# An antibody Fv against a Micromonospora carrier domain protein

The target was a carrier domain-containing protein from an unclassified Micromonospora, and the sequence used may be just one domain of it.

Target: MNTEKHEQLGDPVTTNEPVREPGTVVRDVVAAAWRDALRVERVGDDDNFFRLGGDSLTAARLAAALRTALDVRVPMSAVFEHPTVAELAAALRAEHGPALDETAEQYLTVLGYSDADTASILGRLE

Starting Fv: VH: EVQLVESGGGLVQPGRSLTLSCGASGFTFSDHNMHWVRQAPGKGLEWVSGINGSGSYTGYADSVKGRFIISRDNAKNSLYLHMRSLTAEDTALYYCAKQTVVRGRFSAFLGYWGQGTLVTVSS VL: QSVLTQPPSVSAAPGQKVAISCSGSTSSIFFFDVSWYQQFPGTAPKLLLYDTDKRPSGIPDRFSGSKSGTSATLGITGLQTGDEAVYFCSTFYVKKMAFLFGGGTKLTVL

Predicted starting complex, target first:
């Protein structure tokens, strides 16, 4: 039996679990930053930041948090132009390239998230 | 119960080396970032170094960078601090500390601390 | 050298309340994650508050925290002689996985 850490969950039950796709870690970081900025427990990829109670103050906080997490410029205007988690994550990744994935992973690492816990801790596996 | 027990402190001469150890129990050691924090006699707390669960990422205070090396052995549930080129300014009580994760939050804080091991650097 | 500034000491009578300040620079990174630690003489620091105002299990609600601008505050009400300790604030600097500590505040209950 050949086992590879990043592709092997080791259990027939896991055949129905989401497979980690390239680029999902930036989306996970954006979603977590949204939940923290809005003080909510859950955010869907297509929820609108401003319909969930976001305003210019919370958008500024979100942009600052993402600049810290992803080590790139994130202007507050990006939150207004891309008001969903999916749109903002895609825009940031498109602007800064696939290297952003590594930066997002390092951010989660220094906050103490293990690779095995990422999907469960950040709420993707509901 | 989380337990962190430091050892390896002692009296050393300036310029010498010393290795500190921290034995961990009561949690899955390999899942958690670990840190060394020191406190000089009568002084405040100074962060020294940190290491992530797998050991792939490390950080150092500027005052020790290049002289100290943090490492871990997850099979032995042990954290280490390899200290070289010691000076009197390294005299302190050295604490092992566990970083705590709050699921779903961007949080970082030191939830659990050991009792410390004393390092005295003096001729 | 700490960039988090705390008063070196505060005091109040039993049953009263105190506030212990922790002032940082205008950098937003210093007020992103504020935690507080309590240290009794001859013992290790113990986590008192995390995320500015959250209490871990076992910390009574007379300990509270808040943040305004570039400053954080630890509040203690119903002071007891057993609260005499040194209190440290701390923030996390993500880029180096580093903790920055204030200089500590010695609380005396008279």
């Amino acid at each position: 039996m050949n086992t590879e850490k990043h592709e092997q969950l080791g259990d027939p039950v896991t055949t129905n679990e989401p497979v980690r796709e390239p680029g999902t870690v930036v989306r996970d970081v954006v979603a977590a930053a949204w939940r923290d900025a809005l003080r909510v427990e859950r955010v869907g990829d297509d929820d609108n930041f401003f319909r969930l109670g976001g305003d210019s103050l919370t958008a500024a906080r979100l942009a600052a948090a993402l600049r810290t997490a992803l080590d790139v410029r994130v202007p507050m205007s990006a939150v207004f132009e891309h008001p969903t988690v999916a749109e903002l994550a895609a825009a940031l990744r498109a602007e800064h390239g696939p290297a952003l994935d590594e930066t997002a992973e390092q951010y989660l690492t220094v906050l103490g998230y293990s690779d095995a816990d990422t999907a469960s801790i950040l709420g993707r596996l509901e | 119960e989380v337990q962190l027990v430091e050892s390896g402190g002692g009296l050393v001469q300036p310029g010498r080396s010393l290795t500190l150890s921290c034995g961990a129990s009561g949690f899955t050691f390999s899942d958690h970032n670990m840190h060394w924090v020191r406190q000089a006699p009568g002084k405040g707390l100074e962060w020294v170094s940190g290491i992530n669960g797998s050991g792939s990422y490390t950080g150092y205070a500027d005052s020790v960078k290049g002289r100290f090396i943090i490492s871990r052995d997850n099979a032995k549930n042990s954290l280490y601090l390899h200290m070289r080129s010691l000076t009197a300014e390294d005299t302190a009580l050295y604490y092992c500390a566990k970083q705590t994760v709050v699921r779903g939050r961007f949080s970082a804080f030191l939830g659990y601390w050991g009792q410390g091991t004393l390092v005295t650097v003096s001729s | 050298q700490s960039v988090l500034t705390q008063p070196p000491s505060v005091s109040a009578a039993p049953g009263q309340k105190v506030a212990i300040s922790c002032s940082g620079s205008t950098s937003s990174i210093f007020f992103f994650d504020v935690s507080w630690y309590q240290q009794f003489p001859g013992t290790a620091p113990k986590l008192l508050l995390y995320d500015t105002d959250k209490r871990p299990s076992g910390i009574p609600d007379r300990f509270s925290g808040s943040k305004s601008g570039t400053s954080a505050t630890l509040g203690i009400t119903g002071l007891q002689t057993g609260d005499e300790a040194v209190y440290f604030c701390s923030t996390f600097y993500v880029k180096k996985m580093a903790f920055l500590f204030g200089g500590g505040t010695k609380l005396t209950v008279l």

The site was largely helical and included a stretch running from Tyr107 into a loop at Gly112 and Tyr113, along with Ala32 and Ala33 on another helix. Binder residues are marked VH or VL, and unmarked residues belong to the target. Numbering is sequential along each chain and follows no antibody scheme.

Nothing was measured: all structures and effects described here came from a prediction model. At each step, a script edited the running best, and the variant was compared with it.

## The heavy-chain loops and CDR-L3

Step 1, VH Asn33Ile, was strongly disfavored by the calculation. In CDR-H1, the asparagine had hydrogen-bonded to the backbone of Thr109 and Val110, and without it the model could not place the Fv reliably. Isoleucine is similar in size but has no polar side-chain atoms, so it probably left that backbone without a partner.

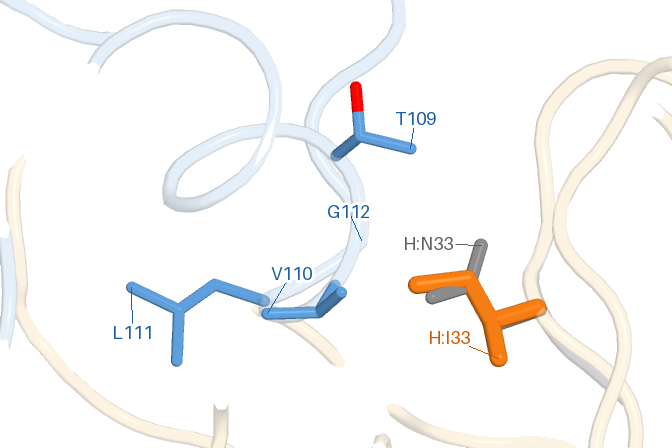
VH Asn33Ile is laid onto the earlier pose beside Thr109 to Gly112, with the old side chain gray, the new one orange and target residues blue. These views use one predicted model apiece and draw its polar contacts as dashes; the description keeps to bonds found in a majority of the models.

With VL Phe32Met/Val94Thr/Lys95Ala in step 2, the modelled interface deteriorated. In CDR-L3, VL Thr94 kept the valine's contact with Tyr107 and added Leu111, but VL Ala95 gave up the lysine's salt bridge to Asp71. VL position 32 made no lasting contact either way. The lost charge pair was a plausible cause, although the edits were not tested separately.

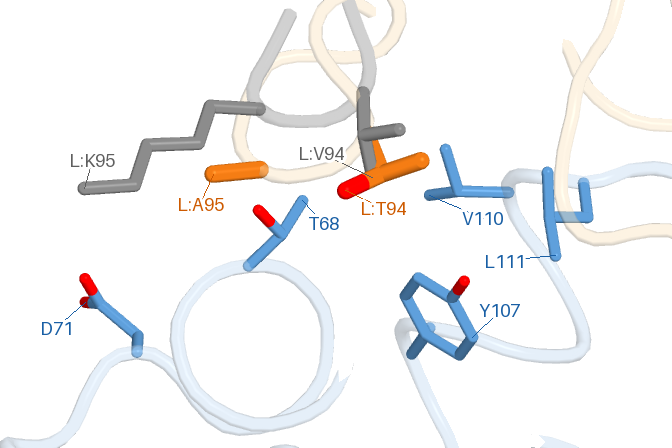
VL Val94Thr/Lys95Ala is shown with Thr68, Asp71, Tyr107 and Leu111.

Step 3 introduced VH Tyr57Trp/Val102Ser/Arg103Glu and was predicted to bind more weakly. The larger ring in CDR-H2 still lay against Val110 and also reached Gln106. In CDR-H3, however, VH Ser102 lost the backbone hydrogen bond that the valine had made to Tyr113, while VH position 103 stayed peripheral. The pose moved too, and no single edit could be blamed.

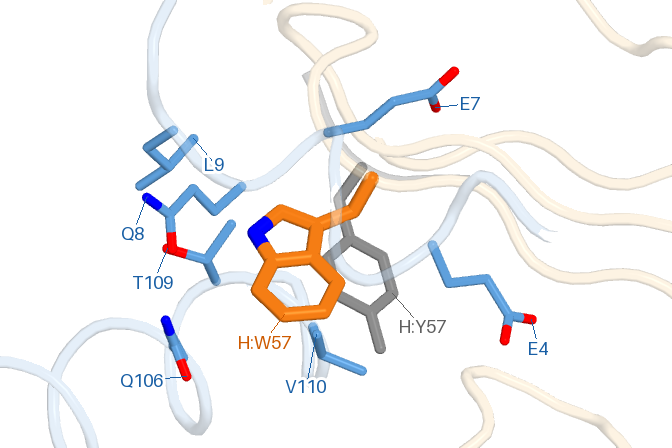
VH Tyr57Trp is shown near Gln106, Thr109 and Val110, with the old binder laid onto the new pose.

VH Gln99Ile/Arg103Lys/Gly104Val, in step 4, was predicted to be very harmful, and no dependable pose emerged. VH Gln99 had hydrogen-bonded to the backbone of Val110 and Leu111, which an isoleucine side chain cannot do. VH Gly104 had bonded to Tyr113 through its own backbone, and a branched valine may not have suited that turn. Either change could have mattered more than the conservative swap at VH position 103.

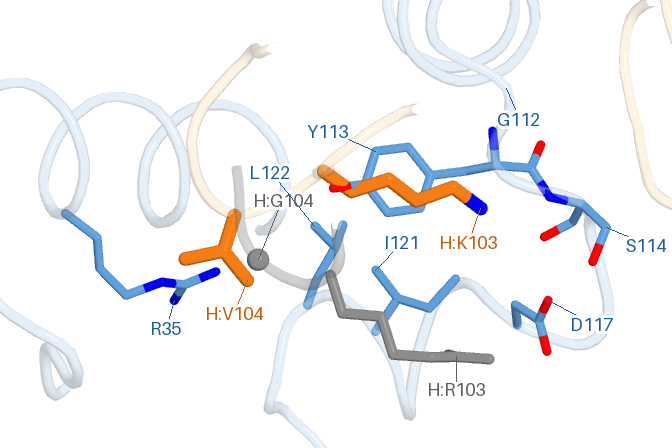
VH Arg103Lys/Gly104Val is laid onto the earlier pose near Arg35, Tyr113, Asp117 and Ile121.

Step 5, VH Asp31Ala, was predicted to be harmless but no real help. Aspartate and alanine alike only grazed Gly112, suggesting that the charge contributed little at this edge. The starting design remained the running best.

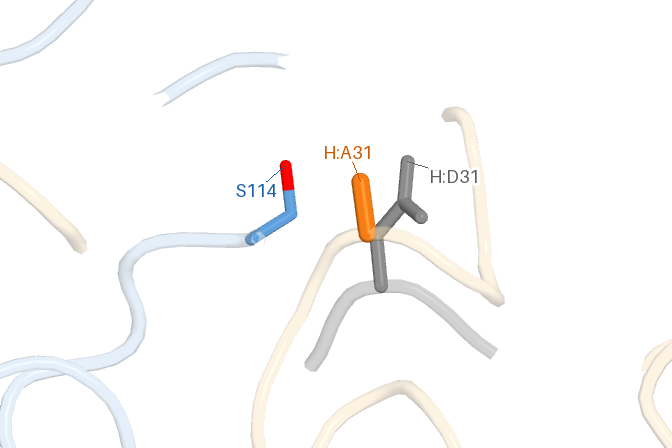
VH Asp31Ala is shown with Ser114.

## CDR-H3 and its neighbours

The edit in step 6 was VH Phe106Val, and the modelled interface improved. The phenylalanine had rested against Ala32, Ala33, Tyr107 and Leu111. Valine covered much the same patch, exchanging Ala33 for Asp36, and as the pose shifted the backbone of VH Gly104 gained a hydrogen bond to Arg35. An aliphatic side chain smaller than the ring may have let the loop settle better. This variant became the running best.

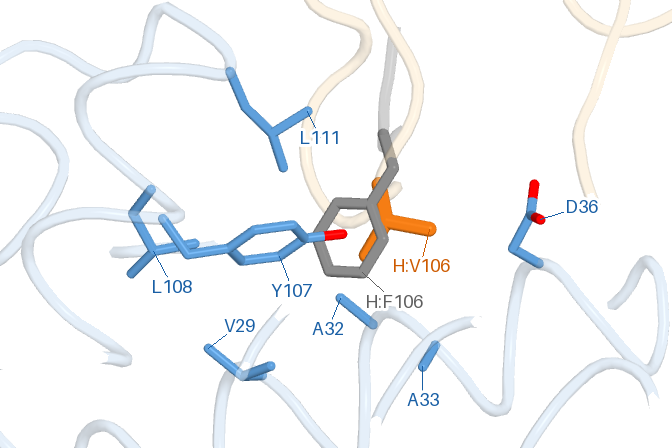
VH Phe106Val is shown among Ala32, Ala33, Asp36, Tyr107 and Leu111.

In step 7, VH Asn33His/Val101Pro/Val106Leu was disfavored by the calculation. The histidine and proline kept their predecessors' contacts, and the leucine reached Ala33 in place of Asp36. But the pose shifted, and CDR-H2 lost the contacts of VH Asn52 with Thr109 and VH Tyr57 with Val110. VH Arg105 traded its salt bridge to Asp36 for hydrogen bonds to the backbone of Arg35 and Val40. This step alone could not show which edit was responsible.

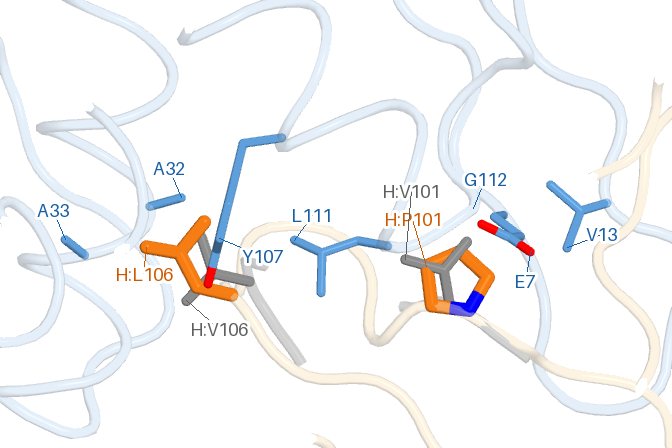
VH Val101Pro/Val106Leu is shown near Ala32, Ala33, Tyr107, Leu111 and Gly112, with the old binder laid onto the new pose.

Step 8 tried VH Asn33His alone, which was predicted to bind much more weakly. Where asparagine had bonded to the backbone of Thr109 and Val110 and touched Gly112, histidine left the model without a trustworthy pose. Histidine can form hydrogen bonds, so its bulk or geometry was the likelier problem. That made it a suspect for step 7 as well.

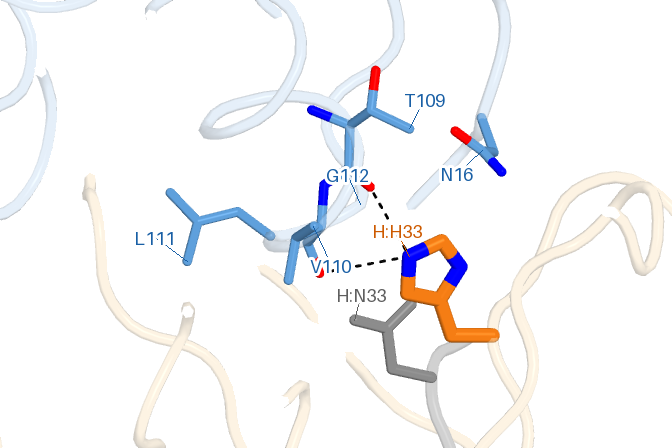
VH Asn33His is shown beside Thr109, Val110, Leu111 and Gly112.

## The light-chain edge and the CDR-H3 tip

For step 9, VH Tyr57Asp/Gly104Tyr with VL Phe31Met, the modelled interface deteriorated sharply, and the Fv's placement became uncertain. The edits removed the ring of VH Tyr57 from Gln106 and Val110, and that of VL Phe31 from Arg61 and Ala64. They also put a large side chain on VH Gly104, whose backbone had bonded to Arg35 and Tyr113. Any of these could have been costly.

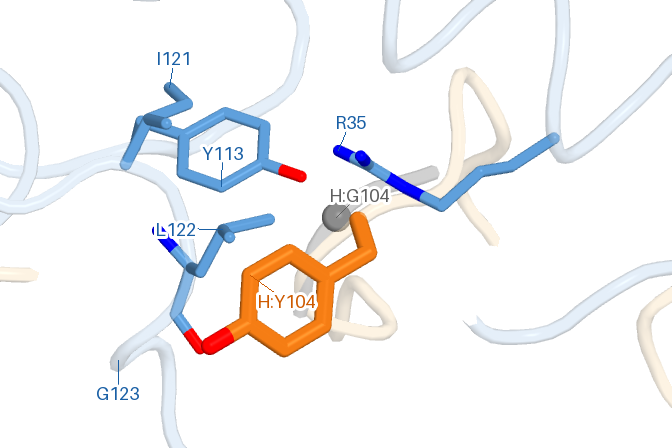
VH Gly104Tyr is laid onto the earlier pose near Arg35, Tyr113 and Ile121.

Step 10, VL Phe30Met/Phe32Arg/Asp51Thr, left the prediction about level and was not kept. VL position 30 remained marginal, and VL Arg32 lost the phenylalanine's contact with Thr68. VL Thr51 removed a negative charge from near Asp36, while VH Val101 gained contact with Leu111 and VH Arg105 with Arg35. Gains and losses may have cancelled.

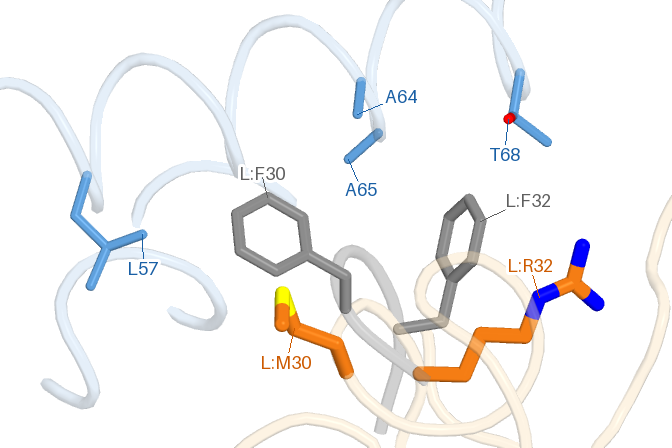
VL Phe30Met/Phe32Arg is shown with Leu57, Ala64, Ala65 and Thr68.

Step 11 combined VH Val101Pro/Val106Leu with VL Lys95Arg and was predicted to bind much more tightly, becoming the running best. VH Pro101 sat against Gly112 and Tyr113 as valine had, perhaps stiffening the loop. VH Leu106 covered Ala32, Ala33 and Leu111, and its backbone bonded to Asp36. VL Arg95 exchanged the Asp71 salt bridge for hydrogen bonds to the backbone of Thr68 and Ala69, and lay against Tyr107. Arginine's broad guanidinium group suits such a mix of bonding and packing.

Elsewhere, VH Tyr57 reached Thr109 and VH Arg105 engaged Arg35. The same heavy-chain pair had appeared in step 7, but with VH His33 and without VL Arg95, so the credit could not be divided.

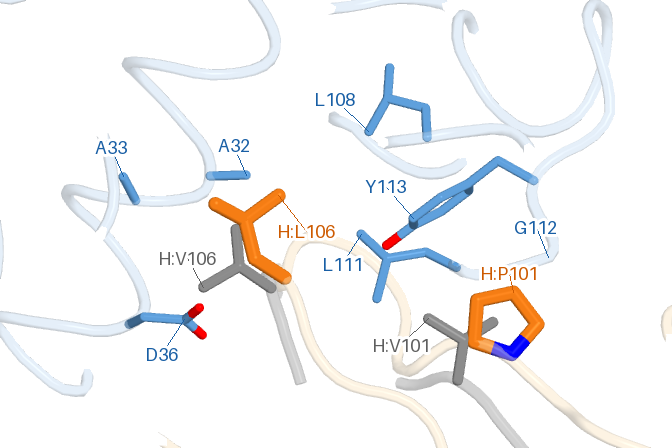
VH Val101Pro/Val106Leu is shown with Ala32, Ala33, Asp36, Leu111, Gly112 and Tyr113.

## Around the target's Thr109 to Gly112 backbone

VH Asn33His returned in step 12 and was strongly disfavored by the calculation. Histidine kept the bond to the Thr109 backbone but merely rested against Val110 and Gly112. VH Asn52 came away from Thr109, and VH Tyr57 from Gln106. The ring again seemed to fit less well than the small amide.

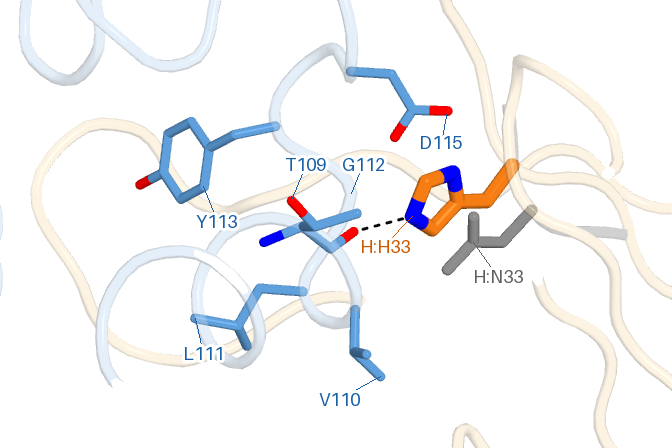
VH Asn33His is shown with Thr109 to Tyr113 and Asp115.

Step 13, VH Gln99His, was neither favored nor disfavored. Histidine kept the hydrogen bond to the Leu111 backbone and leaned on that residue, but dropped the bond to Val110. VH Asn33 and VH Asn52 lost their links to Thr109, and VH Tyr57 its bond to Gln106. The contacts did not explain why these losses were tolerated. The glutamine was retained.

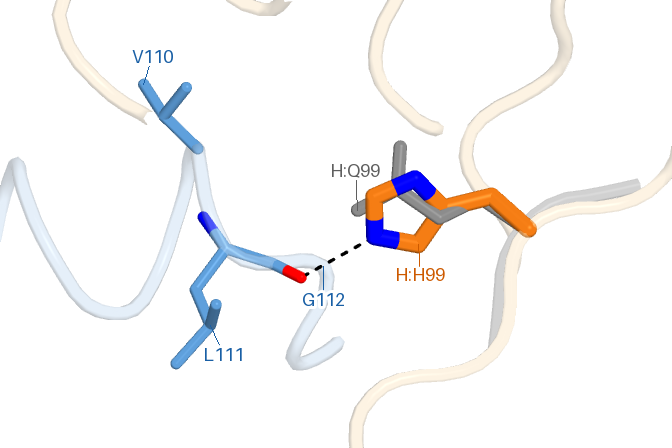
VH Gln99His is shown beside Val110, Leu111 and Gly112.

In step 14, VH Phe109Tyr made no appreciable difference to the prediction and was not adopted. Neither ring at this CDR-H3 position held a contact with the target, so the added hydroxyl apparently had nothing there to engage.

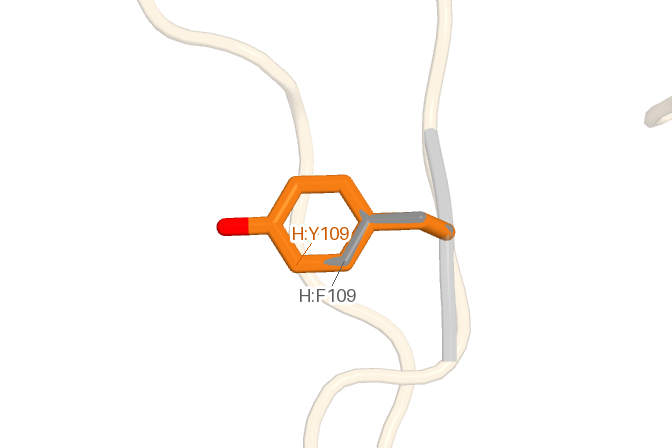
VH Phe109Tyr is shown with no target residue close enough to draw.

## The interface as a whole

The overall best was the design from step 11, carrying VH Val101Pro/Phe106Leu and VL Lys95Arg relative to the start. It was predicted to bind much more tightly than the starting Fv, with a confidently modelled interface.

Final Fv: VH: EVQLVESGGGLVQPGRSLTLSCGASGFTFSDHNMHWVRQAPGKGLEWVSGINGSGSYTGYADSVKGRFIISRDNAKNSLYLHMRSLTAEDTALYYCAKQTPVRGRLSAFLGYWGQGTLVTVSS VL: QSVLTQPPSVSAAPGQKVAISCSGSTSSIFFFDVSWYQQFPGTAPKLLLYDTDKRPSGIPDRFSGSKSGTSATLGITGLQTGDEAVYFCSTFYVRKMAFLFGGGTKLTVL

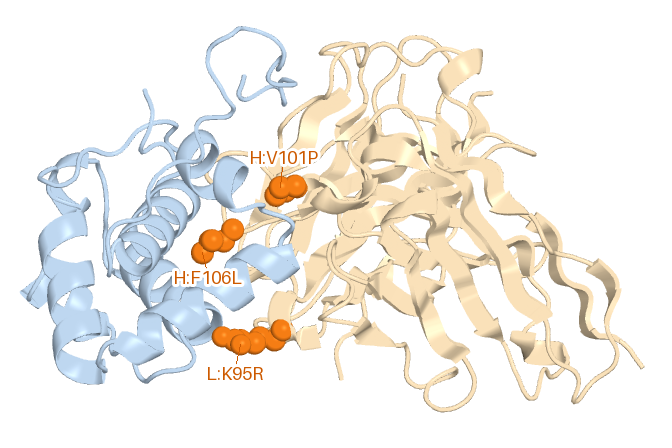
The final complex is shown with the target pale blue, the binder pale orange and side chains that differ from the start as orange spheres.

The predictions favored polar partners for the target's backbone from Thr109 to Leu111. VH position 33 needed asparagine over both isoleucine and histidine, while VH position 99 accepted glutamine or histidine. At VH position 106, they favored an aliphatic residue against Ala32 and Leu111: valine outdid phenylalanine, and leucine did best in combination with VH Pro101 and VL Arg95.

The favored design also kept VH Tyr57 over Val110, the backbone of VH Val102 and VH Gly104 bonded to Tyr113, and VH Arg105 paired with Asp36 and Glu41. Grouped edits argued, less firmly, against adding a side chain at VH position 104, making VH position 99 nonpolar, or trimming the long basic residue at VL position 95. The edits tried at VH positions 31 and 109 offered no predicted gain.